Biochemist: What surface of the Algoriphagus hexapeptide transferase does this nanobody cover?

The target is: MLIAGAGGHALEILDEWEKLLPNEEFVFLDELNFNLSMVNETHRVIHDHKEVKLFFEKSCNFSLGVGSPNTRFHFFEMFQKLGGYFKPLHAESSQISKTAVGKFDAMAFSFVGPKTRIGLGTLVNTRAHIHHDSVIGDFVEIGPGAMILGQVTVGDFVRIGAGAVILPNIKIGKKAVIGAGSVVSRDVPPGVVVKGVPAK

The starting nanobody is: QVKLEESGGGLVQAGGSLRLSCAASGRTFIISPYGWFRQTPGKERELVAAISTAVPLTHYADSVKGRFTISRDNAKSTVYLQMNSLKPEDTAVYYCAARNRYTGHDYWGPGTQVTVSS

Backbone model:
């Protein structure tokens, strides 16, 4: 399996995958650190599209070891074009309702409630919650400990900061940014940055 | 066929600031990442910072985190290193580097001297 990125989130992704797939070969792509060759002294790092394409000829699954929406989308599109298939990560300690649908990552101790729809490539980070009937777009970042309450709609490419609370029935427009620890009590227009308690 | 030219080096007092520029020319559409390396006499080149050309993704060496900022202007094919809170140990020749994203080949500039006086 190829993991995009070799930073802190990629290490958290690796820890979960090693529990789920203890015999899987993991290789990392790092487009940034020119000199990085190994992760945890055991896993190879590759750096270019030629190496990615060659790896996918023998093992086609990939995971996203990066958090931001644009970066997740970038690697998703690149890997898919080079012959990869996205494998959603659901951590063993995550609780995902049988009526939740989507191809998304859910990290440790996350909660995804009944009748939810979660877009492609969305990240539900550690201890984050998506409550019942909520609809989440593609490539959304839901930060650690964030709480999306019931019947919320979140547009594509939204970033929800760590520990933020989204009150019921709120609509968040695409590409909006919700500051860490904020309490969102009103709808947020597309592309708007809001912060604080209450968020403005 | 990518060429890199650094500028903005010089002498500065400790605590001061400098901004390095790296102008890239040629087939720059094949490049990601750009990086800044530095080399002191008797040591090997070390990676200081790197930046992706597609997304706002950056990397910093621990020794420069919080003091240095890498940025880029894609329209000008130029990469910048803003160096703040400079220390005498930051004295080095600074090199711009660029990697062909498809093949892994690295391009290098000739380097620019940065000297931080105590």
């Amino acid at each position: 399996m190829l993991i995009a990125g070799a930073g802190g989130h990629a290490l958290e992704i690796l820890d979960e995958w090693e529990k789920l797939l203890p015999n899987e070969e993991f290789v990392f792509l790092d487009e940034l650190n020119f000199n990085l060759s190994m992760v945890n002294e055991t896993h190879r790092v590759i750096h270019d599209h030629k190496e990615v394409k060659l790896f996918f000829e023998k093992s086609c699954n990939f995971s996203l070891g990066v958090g931001s929406p644009n970066t997740r989308f970038h690697f998703f599109e690149m890997f898919q074009k080079l012959g990869g298939y996205f494998k959603p990560l659901h951590a063993e300690s995550s609780q995902i309702s049988k009526t939740a649908v989507g191809k998304f990552d859910a990290m440790a101790f996350s909660f995804v409630g009944p009748k939810t729809r979660i877009g492609l490539g969305t990240l539900v980070n550690t201890r984050a919650h998506i409550h019942h009937d909520s609809v989440i777009g593609d490539f959304v970042e839901i930060g650690p400990g964030a709480m999306i309450l019931g019947q919320v709609t979140v547009g594509d490419f939204v970033r929800i900061g760590a520990g933020a609370v989204i009150l019921p029935n709120i609509k968040i427009g695409k590409k909006a940014v919700i500051g860490a620890g904020s309490v969102v009590s009103r709808d947020v227009p597309p592309g708007v940055v809001v912060k604080g308690v209450p968020a403005k | 066929q990518v060429k890199l030219e650094e500028s903005g080096g010089g002498l500065v007092q400790a605590g001061g600031s400098l901004r390095l520029s790296c102008a890239a020319s040629g087939r720059t559409f094949i490049i990601s990442p750009y990086g800044w390396f530095r080399q002191t006499p008797g040591k090997e080149r070390e990676l200081v910072a790197a930046i992706s050309t597609a997304v706002p993704l950056t990397h910093y060496a621990d020794s420069v985190k919080g003091r240095f900022t890498i940025s880029r202007d894609n329209a000008k094919s130029t990469v910048y290193l803003q160096m703040n809170s400079l220390k005498p140990e930051d004295t080095a020749v600074y090199y711009c580097a660029a990697r062909n994203r498809y093949t892994g080949h690295d391009y290098w500039g000739p380097g620019t001297q940065v000297t931080v006086s105590s």

Structural biologist: Mainly a loop carrying target Glu31, Leu32, Asn33 and Phe34, with framework and CDR residues gathered around Phe34. CDR2 also reaches helical Thr71 and His74, while CDR3 makes backbone hydrogen bonds with target His49 and Lys50. Numbering is sequential along each chain. All structures and binding effects here are computed and would need experimental confirmation.

Biochemist: Each step changes the parent, meaning the best nanobody so far. What comes of phenylalanine in place of Ala98?

Structural biologist: It is a far poorer predicted binder. This CDR3 alanine has no steady target contact, and the variant has no reliable pose. Lost contacts cannot explain that, though the ring might disturb the nanobody's own packing.

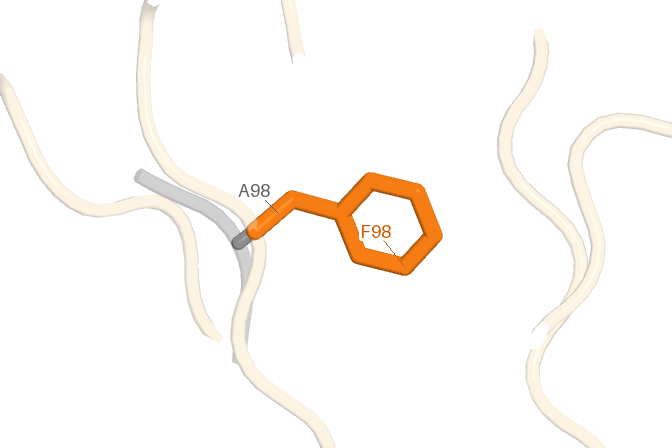
Phenylalanine (orange) in place of Ala98 (gray) is overlaid on the parent's pose, with no target residue (blue elsewhere) near enough to draw. Here and below, any dashes link polar atoms that lie close in one sampled model; the text follows the consensus of the predictions, so the two can differ.

Biochemist: And lysine in place of Gly104, with tryptophan in place of Asp106?

Structural biologist: That CDR3 pair is expected to reduce affinity sharply. In the parent, Gly104 grazes target Asp48 and Asp106 rests against Phe34. The variant cannot be placed confidently, and either larger side chain could be responsible.

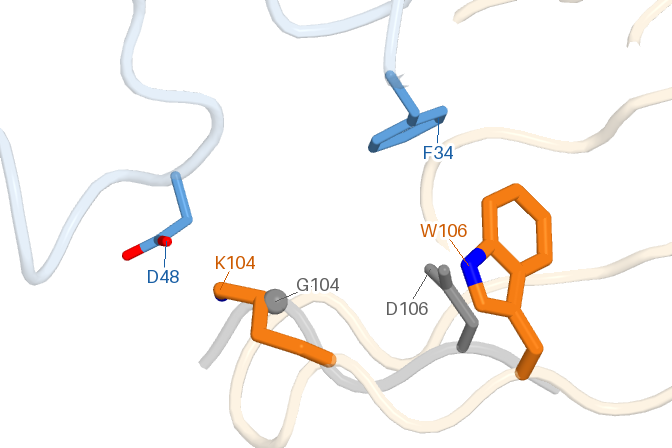
Lysine in place of Gly104 and tryptophan in place of Asp106 appear with target Phe34 and Asp48.

Biochemist: What about asparagine in place of Val55 and phenylalanine in place of Thr103?

Structural biologist: They are predicted to destabilize the complex greatly. Val55 in CDR2 lies against target Thr71 and His74, while Thr103 in CDR3 skims Asp48. No dependable pose remains. Polar asparagine may suit that helix poorly, but its effect is not isolated.

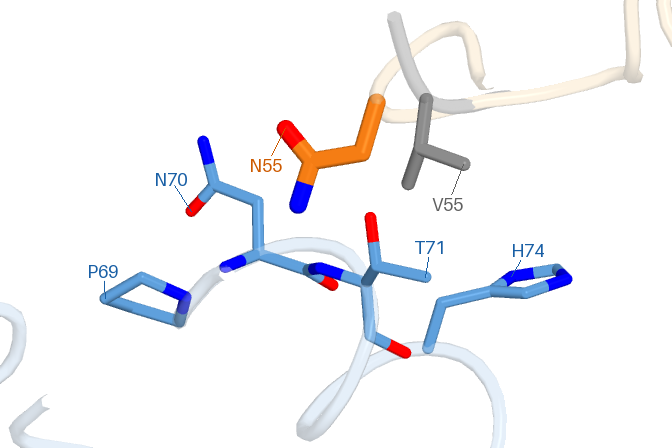
Asparagine in place of Val55 is overlaid on the parent's pose near target Thr71 and His74.

Biochemist: Suppose leucine goes in place of both Gly35 and Val55?

Structural biologist: We would expect a much weaker binder. Gly35 in CDR1 just reaches target Phe34, and Val55 already meets the helix. Extra bulk could crowd either site, although the variant's pose is too uncertain to tell.

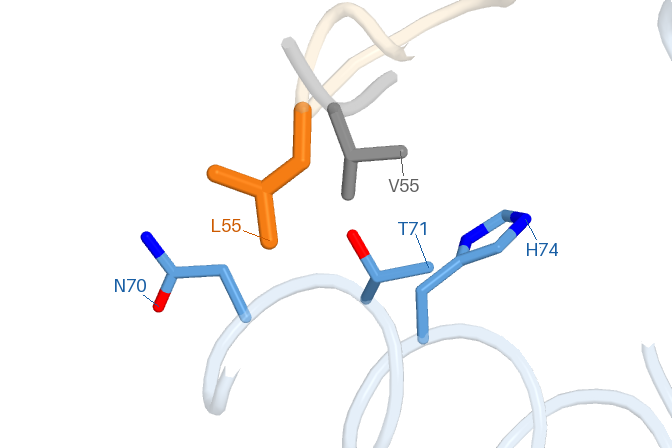
Leucine in place of Val55 is superimposed on the parent's pose beside target Asn70, Thr71 and His74.

Biochemist: How does arginine in place of Pro33 fare?

Structural biologist: It is expected to reduce affinity severely. This CDR1 proline nestles against target Glu31, Leu32 and Phe34, and arginine leaves no convincing pose. Its length probably outweighs any attraction to the glutamate.

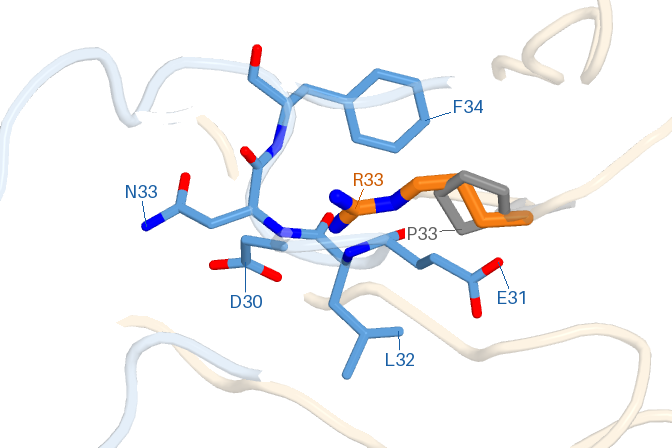
Arginine in place of Pro33 is overlaid on the parent's pose beside target Asp30 through Phe34.

Biochemist: And alanine in place of Pro33, with valine in place of Thr58?

Structural biologist: That is a better predicted binder and becomes the parent. Ala33 keeps only the Phe34 contact, while position 58 in CDR2 still grazes target Leu32. Binder Arg99 gains packing and a hydrogen bond with target His47, and binder Ala54 meets His74, though Ala97 leaves Phe34. The interface may settle differently, but neither replacement can take sole credit.

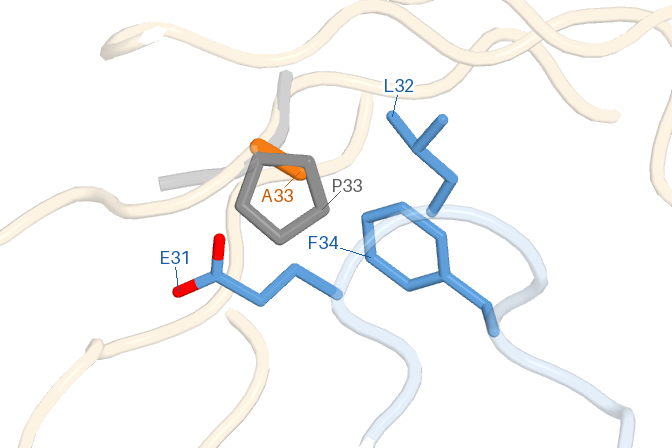
Alanine in place of Pro33 appears with target Glu31, Leu32 and Phe34.

Biochemist: What does serine in place of Val55 do?

Structural biologist: This step is predicted to destabilize the complex substantially. Valine contacts target Thr71 and His74, whereas serine only brushes Thr71. Binder Leu57 picks up Thr71, but Gly104 loses a backbone hydrogen bond to target Asp48. The helix seems to need valine's nonpolar surface.

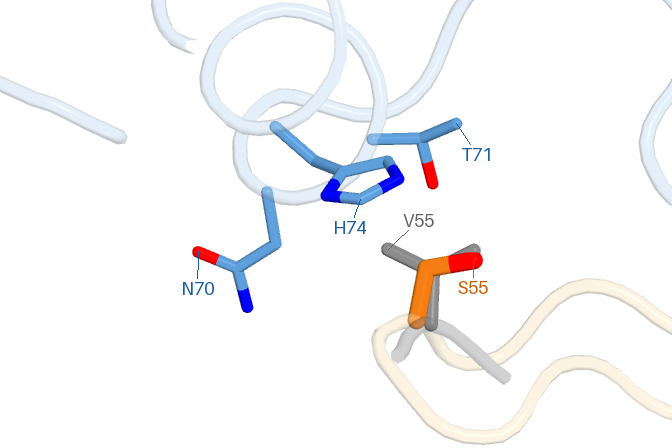
Serine in place of Val55 is shown with target Asn70, Thr71 and His74.

Biochemist: How about serine in place of Ala54 and phenylalanine in place of His59?

Structural biologist: Predicted affinity is about unchanged, so the parent stays. In CDR2, Ser54 preserves the contact with target His74, while Phe59 keeps Asn33 but gives up Leu32. The bond from binder Gly104 to Asp48 also disappears, without evident net cost.

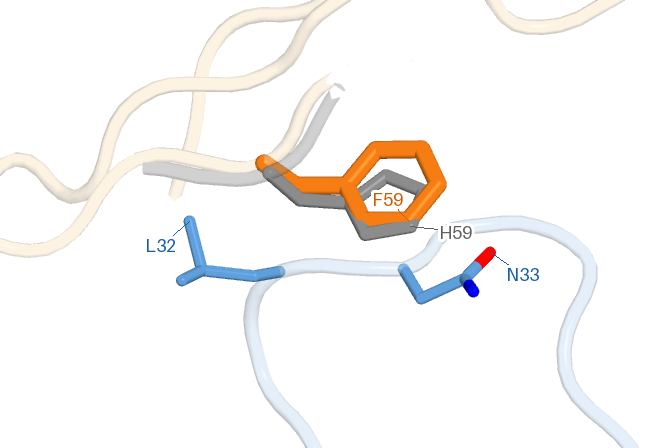
Phenylalanine in place of His59 appears beside target Leu32 and Asn33.

Biochemist: What follows from asparagine in place of Ser52?

Structural biologist: It is expected to enhance affinity and is carried forward. The CDR2 serine scarcely reaches target Glu31 and Leu32, but the longer asparagine hydrogen bonds to the Glu31 backbone. That plausibly outweighs losing the bond between binder Gly104 and Asp48.

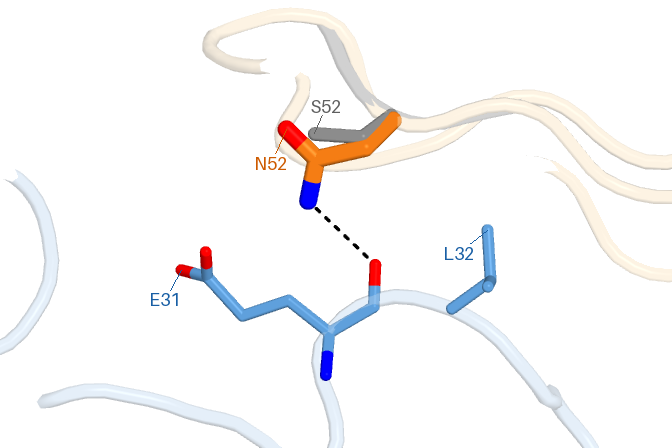
Asparagine in place of Ser52 is drawn with target Glu31 and Leu32.

Biochemist: And lysine in place of Ile30?

Structural biologist: It is a comparable predicted binder, and the parent is retained. Neither side chain at this CDR1 position steadily touches the target, which probably explains the tolerance.

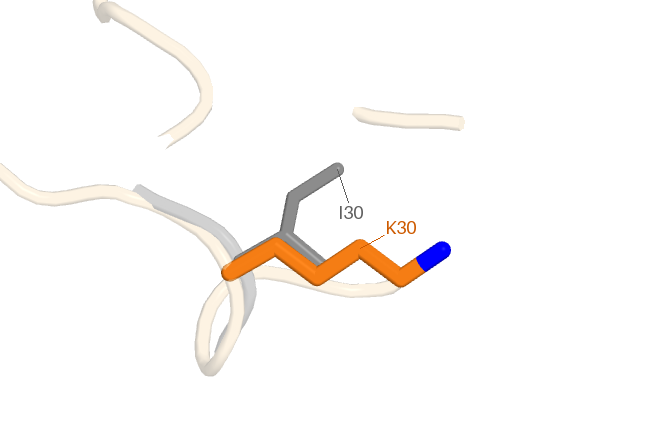
Lysine in place of Ile30 is shown with no target residue close enough to draw.

Biochemist: What about glycine in place of Leu57 and methionine in place of Arg99?

Structural biologist: The result is expected to be a far weaker binder. Leu57 in CDR2 spans target Leu32 and Thr71. Arg99 in CDR3 lies against Phe34 and His47, hydrogen bonding to His47 and the Phe34 backbone. Glycine lacks leucine's bulk and methionine lacks arginine's hydrogen bond donors, so either could explain why no reliable pose emerges.

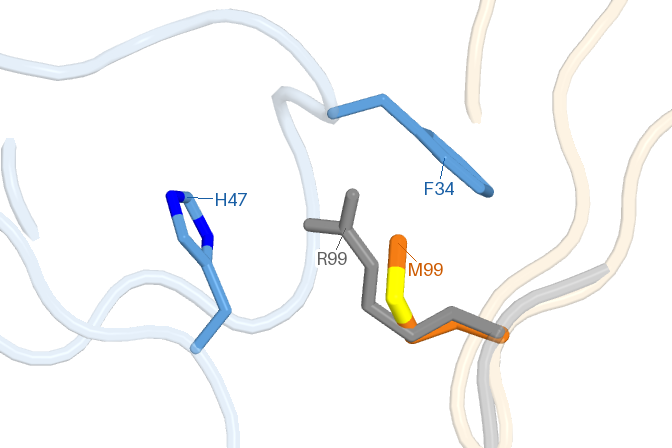
Methionine in place of Arg99 is overlaid on the parent's pose with target Phe34 and His47.

Biochemist: How do methionine in place of Tyr34 and isoleucine in place of Val55 compare with the parent?

Structural biologist: They make a much poorer predicted binder. Binder position 34 in CDR1 still skims target Phe34, and Ile55 still meets Thr71 and His74, so the local contacts explain little. Binder Asn52 does lose its bond to the Glu31 backbone, suggesting an indirect disturbance.

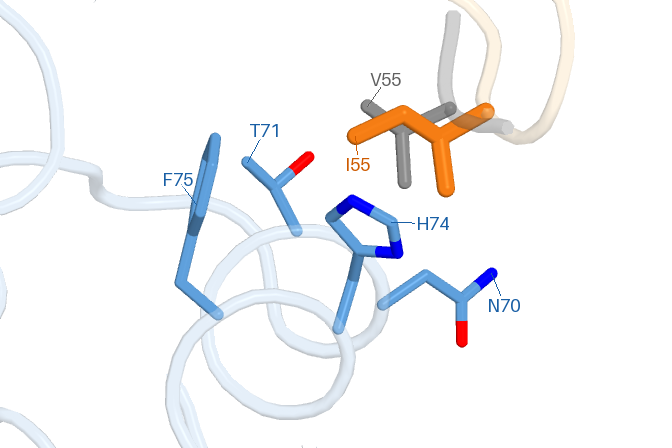
Isoleucine in place of Val55 appears with target Asn70, Thr71, His74 and Phe75.

Biochemist: And serine in place of Thr53, with phenylalanine in place of His59?

Structural biologist: Together they are predicted to stabilize the complex, and both are kept. Position 53 in CDR2 has no steady contact either way, and Phe59 covers target Leu32 and Asn33 as histidine does. Target Glu31 gains packing from binder Ser32 and further hydrogen bonding from Asn52. Since Phe59 brings no gain in its earlier pairing, the benefit may depend on Ser53 or Asn52.

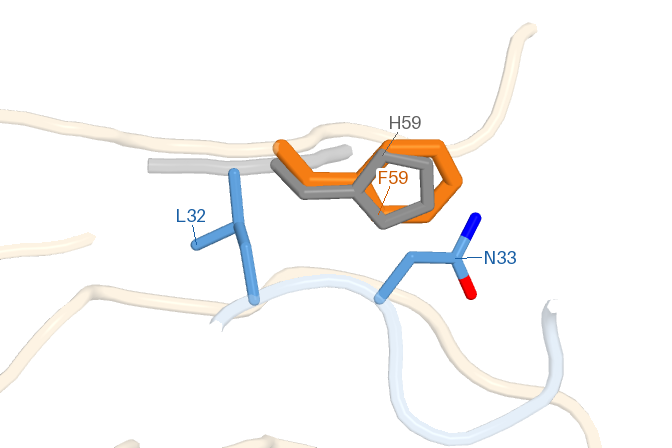
Phenylalanine in place of His59 is drawn alongside target Leu32 and Asn33.

Biochemist: What happens with serine in place of Ala97 and leucine in place of Asn100?

Structural biologist: This CDR3 step is expected to reduce affinity greatly. Position 97 loses its contact with target Phe34, and position 100 its faint touch on Asp48. Binder Ala33 and Leu47 also release Phe34, and Ser32 leaves Glu31. New contacts from binder Leu57 to Phe75 and Arg101 to His49 apparently cannot offset the looser enclosure of Phe34.

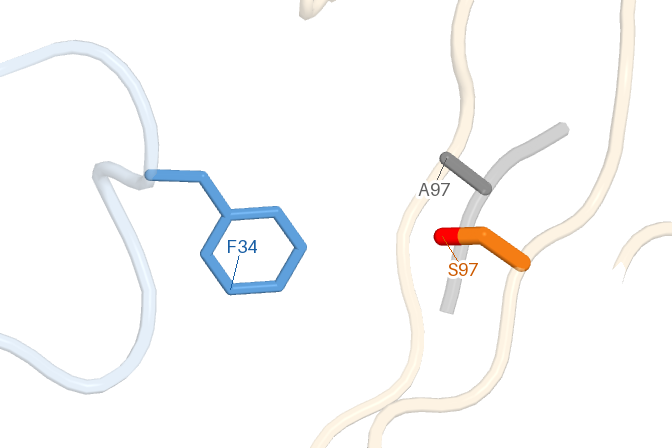
Serine in place of Ala97 is shown with target Phe34.

Biochemist: What about serine in place of Asn52 and threonine in place of Val58?

Structural biologist: Restoring those starting residues gives a far poorer predicted binder. Ser52 loses the hydrogen bonds to target Glu31, while position 58 still grazes Leu32. Binder Ser32 and Ala97 also slip off Glu31 and Phe34, respectively. This fits asparagine's earlier benefit, though Val58 may contribute too.

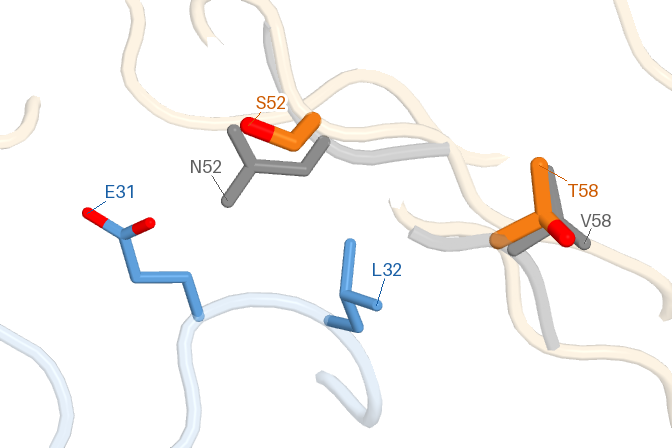
Serine in place of Asn52 and threonine in place of Val58 appear with target Glu31 and Leu32.

Biochemist: And glutamate in place of Ala33, with isoleucine in place of Val58?

Structural biologist: That is expected to be a weaker binder. Glu33 keeps target Phe34, adds Glu31 and Leu32, and hydrogen bonds to the Leu32 backbone. Position 58 still brushes Leu32, and binder Leu57 gains Phe75. These contacts do not explain the decline, but a negative charge near target Glu31 may be costly.

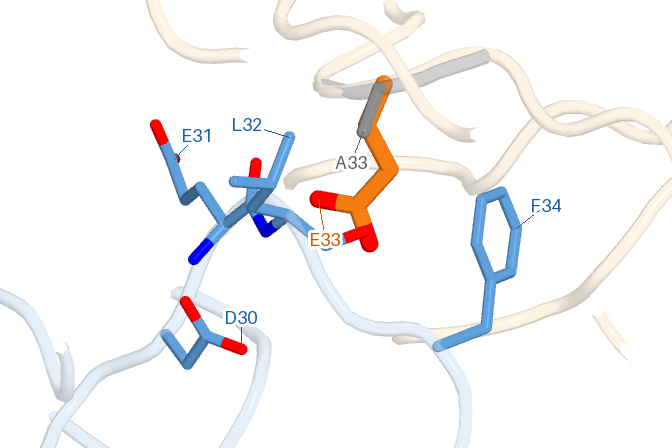
Glutamate in place of Ala33 is drawn with target Asp30, Glu31, Leu32 and Phe34.

Biochemist: What does tyrosine in place of Asn52 do?

Structural biologist: It is predicted to destabilize the complex severely. Asparagine hydrogen bonds to target Glu31, whereas the tyrosine variant has no trustworthy pose. The ring is probably too large to reproduce that geometry.

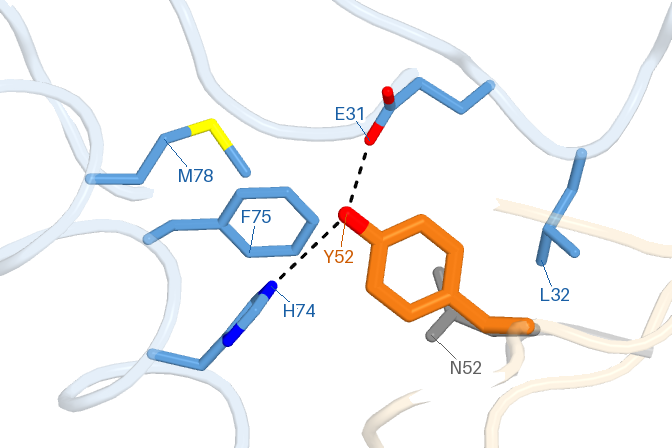
Tyrosine in place of Asn52 appears with target Glu31, Leu32, His74, Phe75 and Met78.

Biochemist: Which design is best overall?

Structural biologist: The one carrying Ala33, Asn52, Ser53, Val58 and Phe59. It is a far better predicted binder than the start, with a confidently modelled interface.

Its sequence is: QVKLEESGGGLVQAGGSLRLSCAASGRTFIISAYGWFRQTPGKERELVAAINSAVPLVFYADSVKGRFTISRDNAKSTVYLQMNSLKPEDTAVYYCAARNRYTGHDYWGPGTQVTVSS

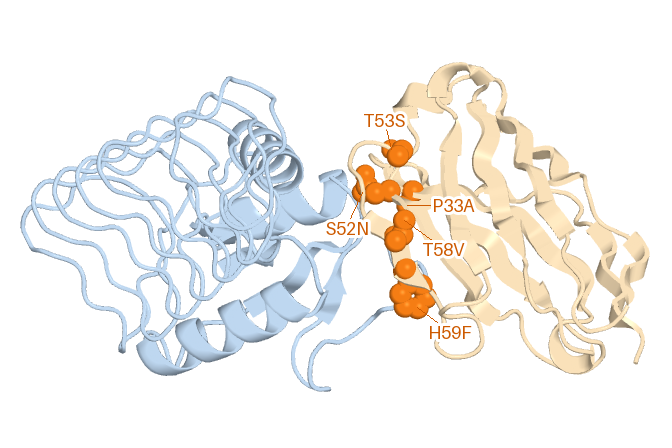
The final complex shows the target in pale blue and the binder in pale orange, with side chains that differ from the start as orange spheres.

Biochemist: So what does this target want from a binder?

Structural biologist: The predictions favor a close, largely nonpolar enclosure of target Phe34 by binder Ala33, Phe37, Leu47, Ala50 and Ala97, bordered by Arg99 and Asp106. They also favor hydrophobic CDR2 side chains: Val55 against target Thr71 and His74, Leu57 across Leu32 and Thr71, and Phe59 over Leu32 and Asn33.

Polar contacts complete the modelled interface. The amide of binder Asn52 bonding to target Glu31 has the clearest support. Binder Arg99 bonds to His47 and the Phe34 backbone, Arg101 forms a salt bridge with Glu31, and the backbones of Arg101 and Tyr102 pair with target His49 and Lys50.

On the binder, the predictions argue against aromatic bulk at 52 or 98, arginine at 33 and serine at 55. Paired replacements also suggest, less directly, avoiding glutamate at 33, larger side chains at 55, and anything that loosens the enclosure of target Phe34.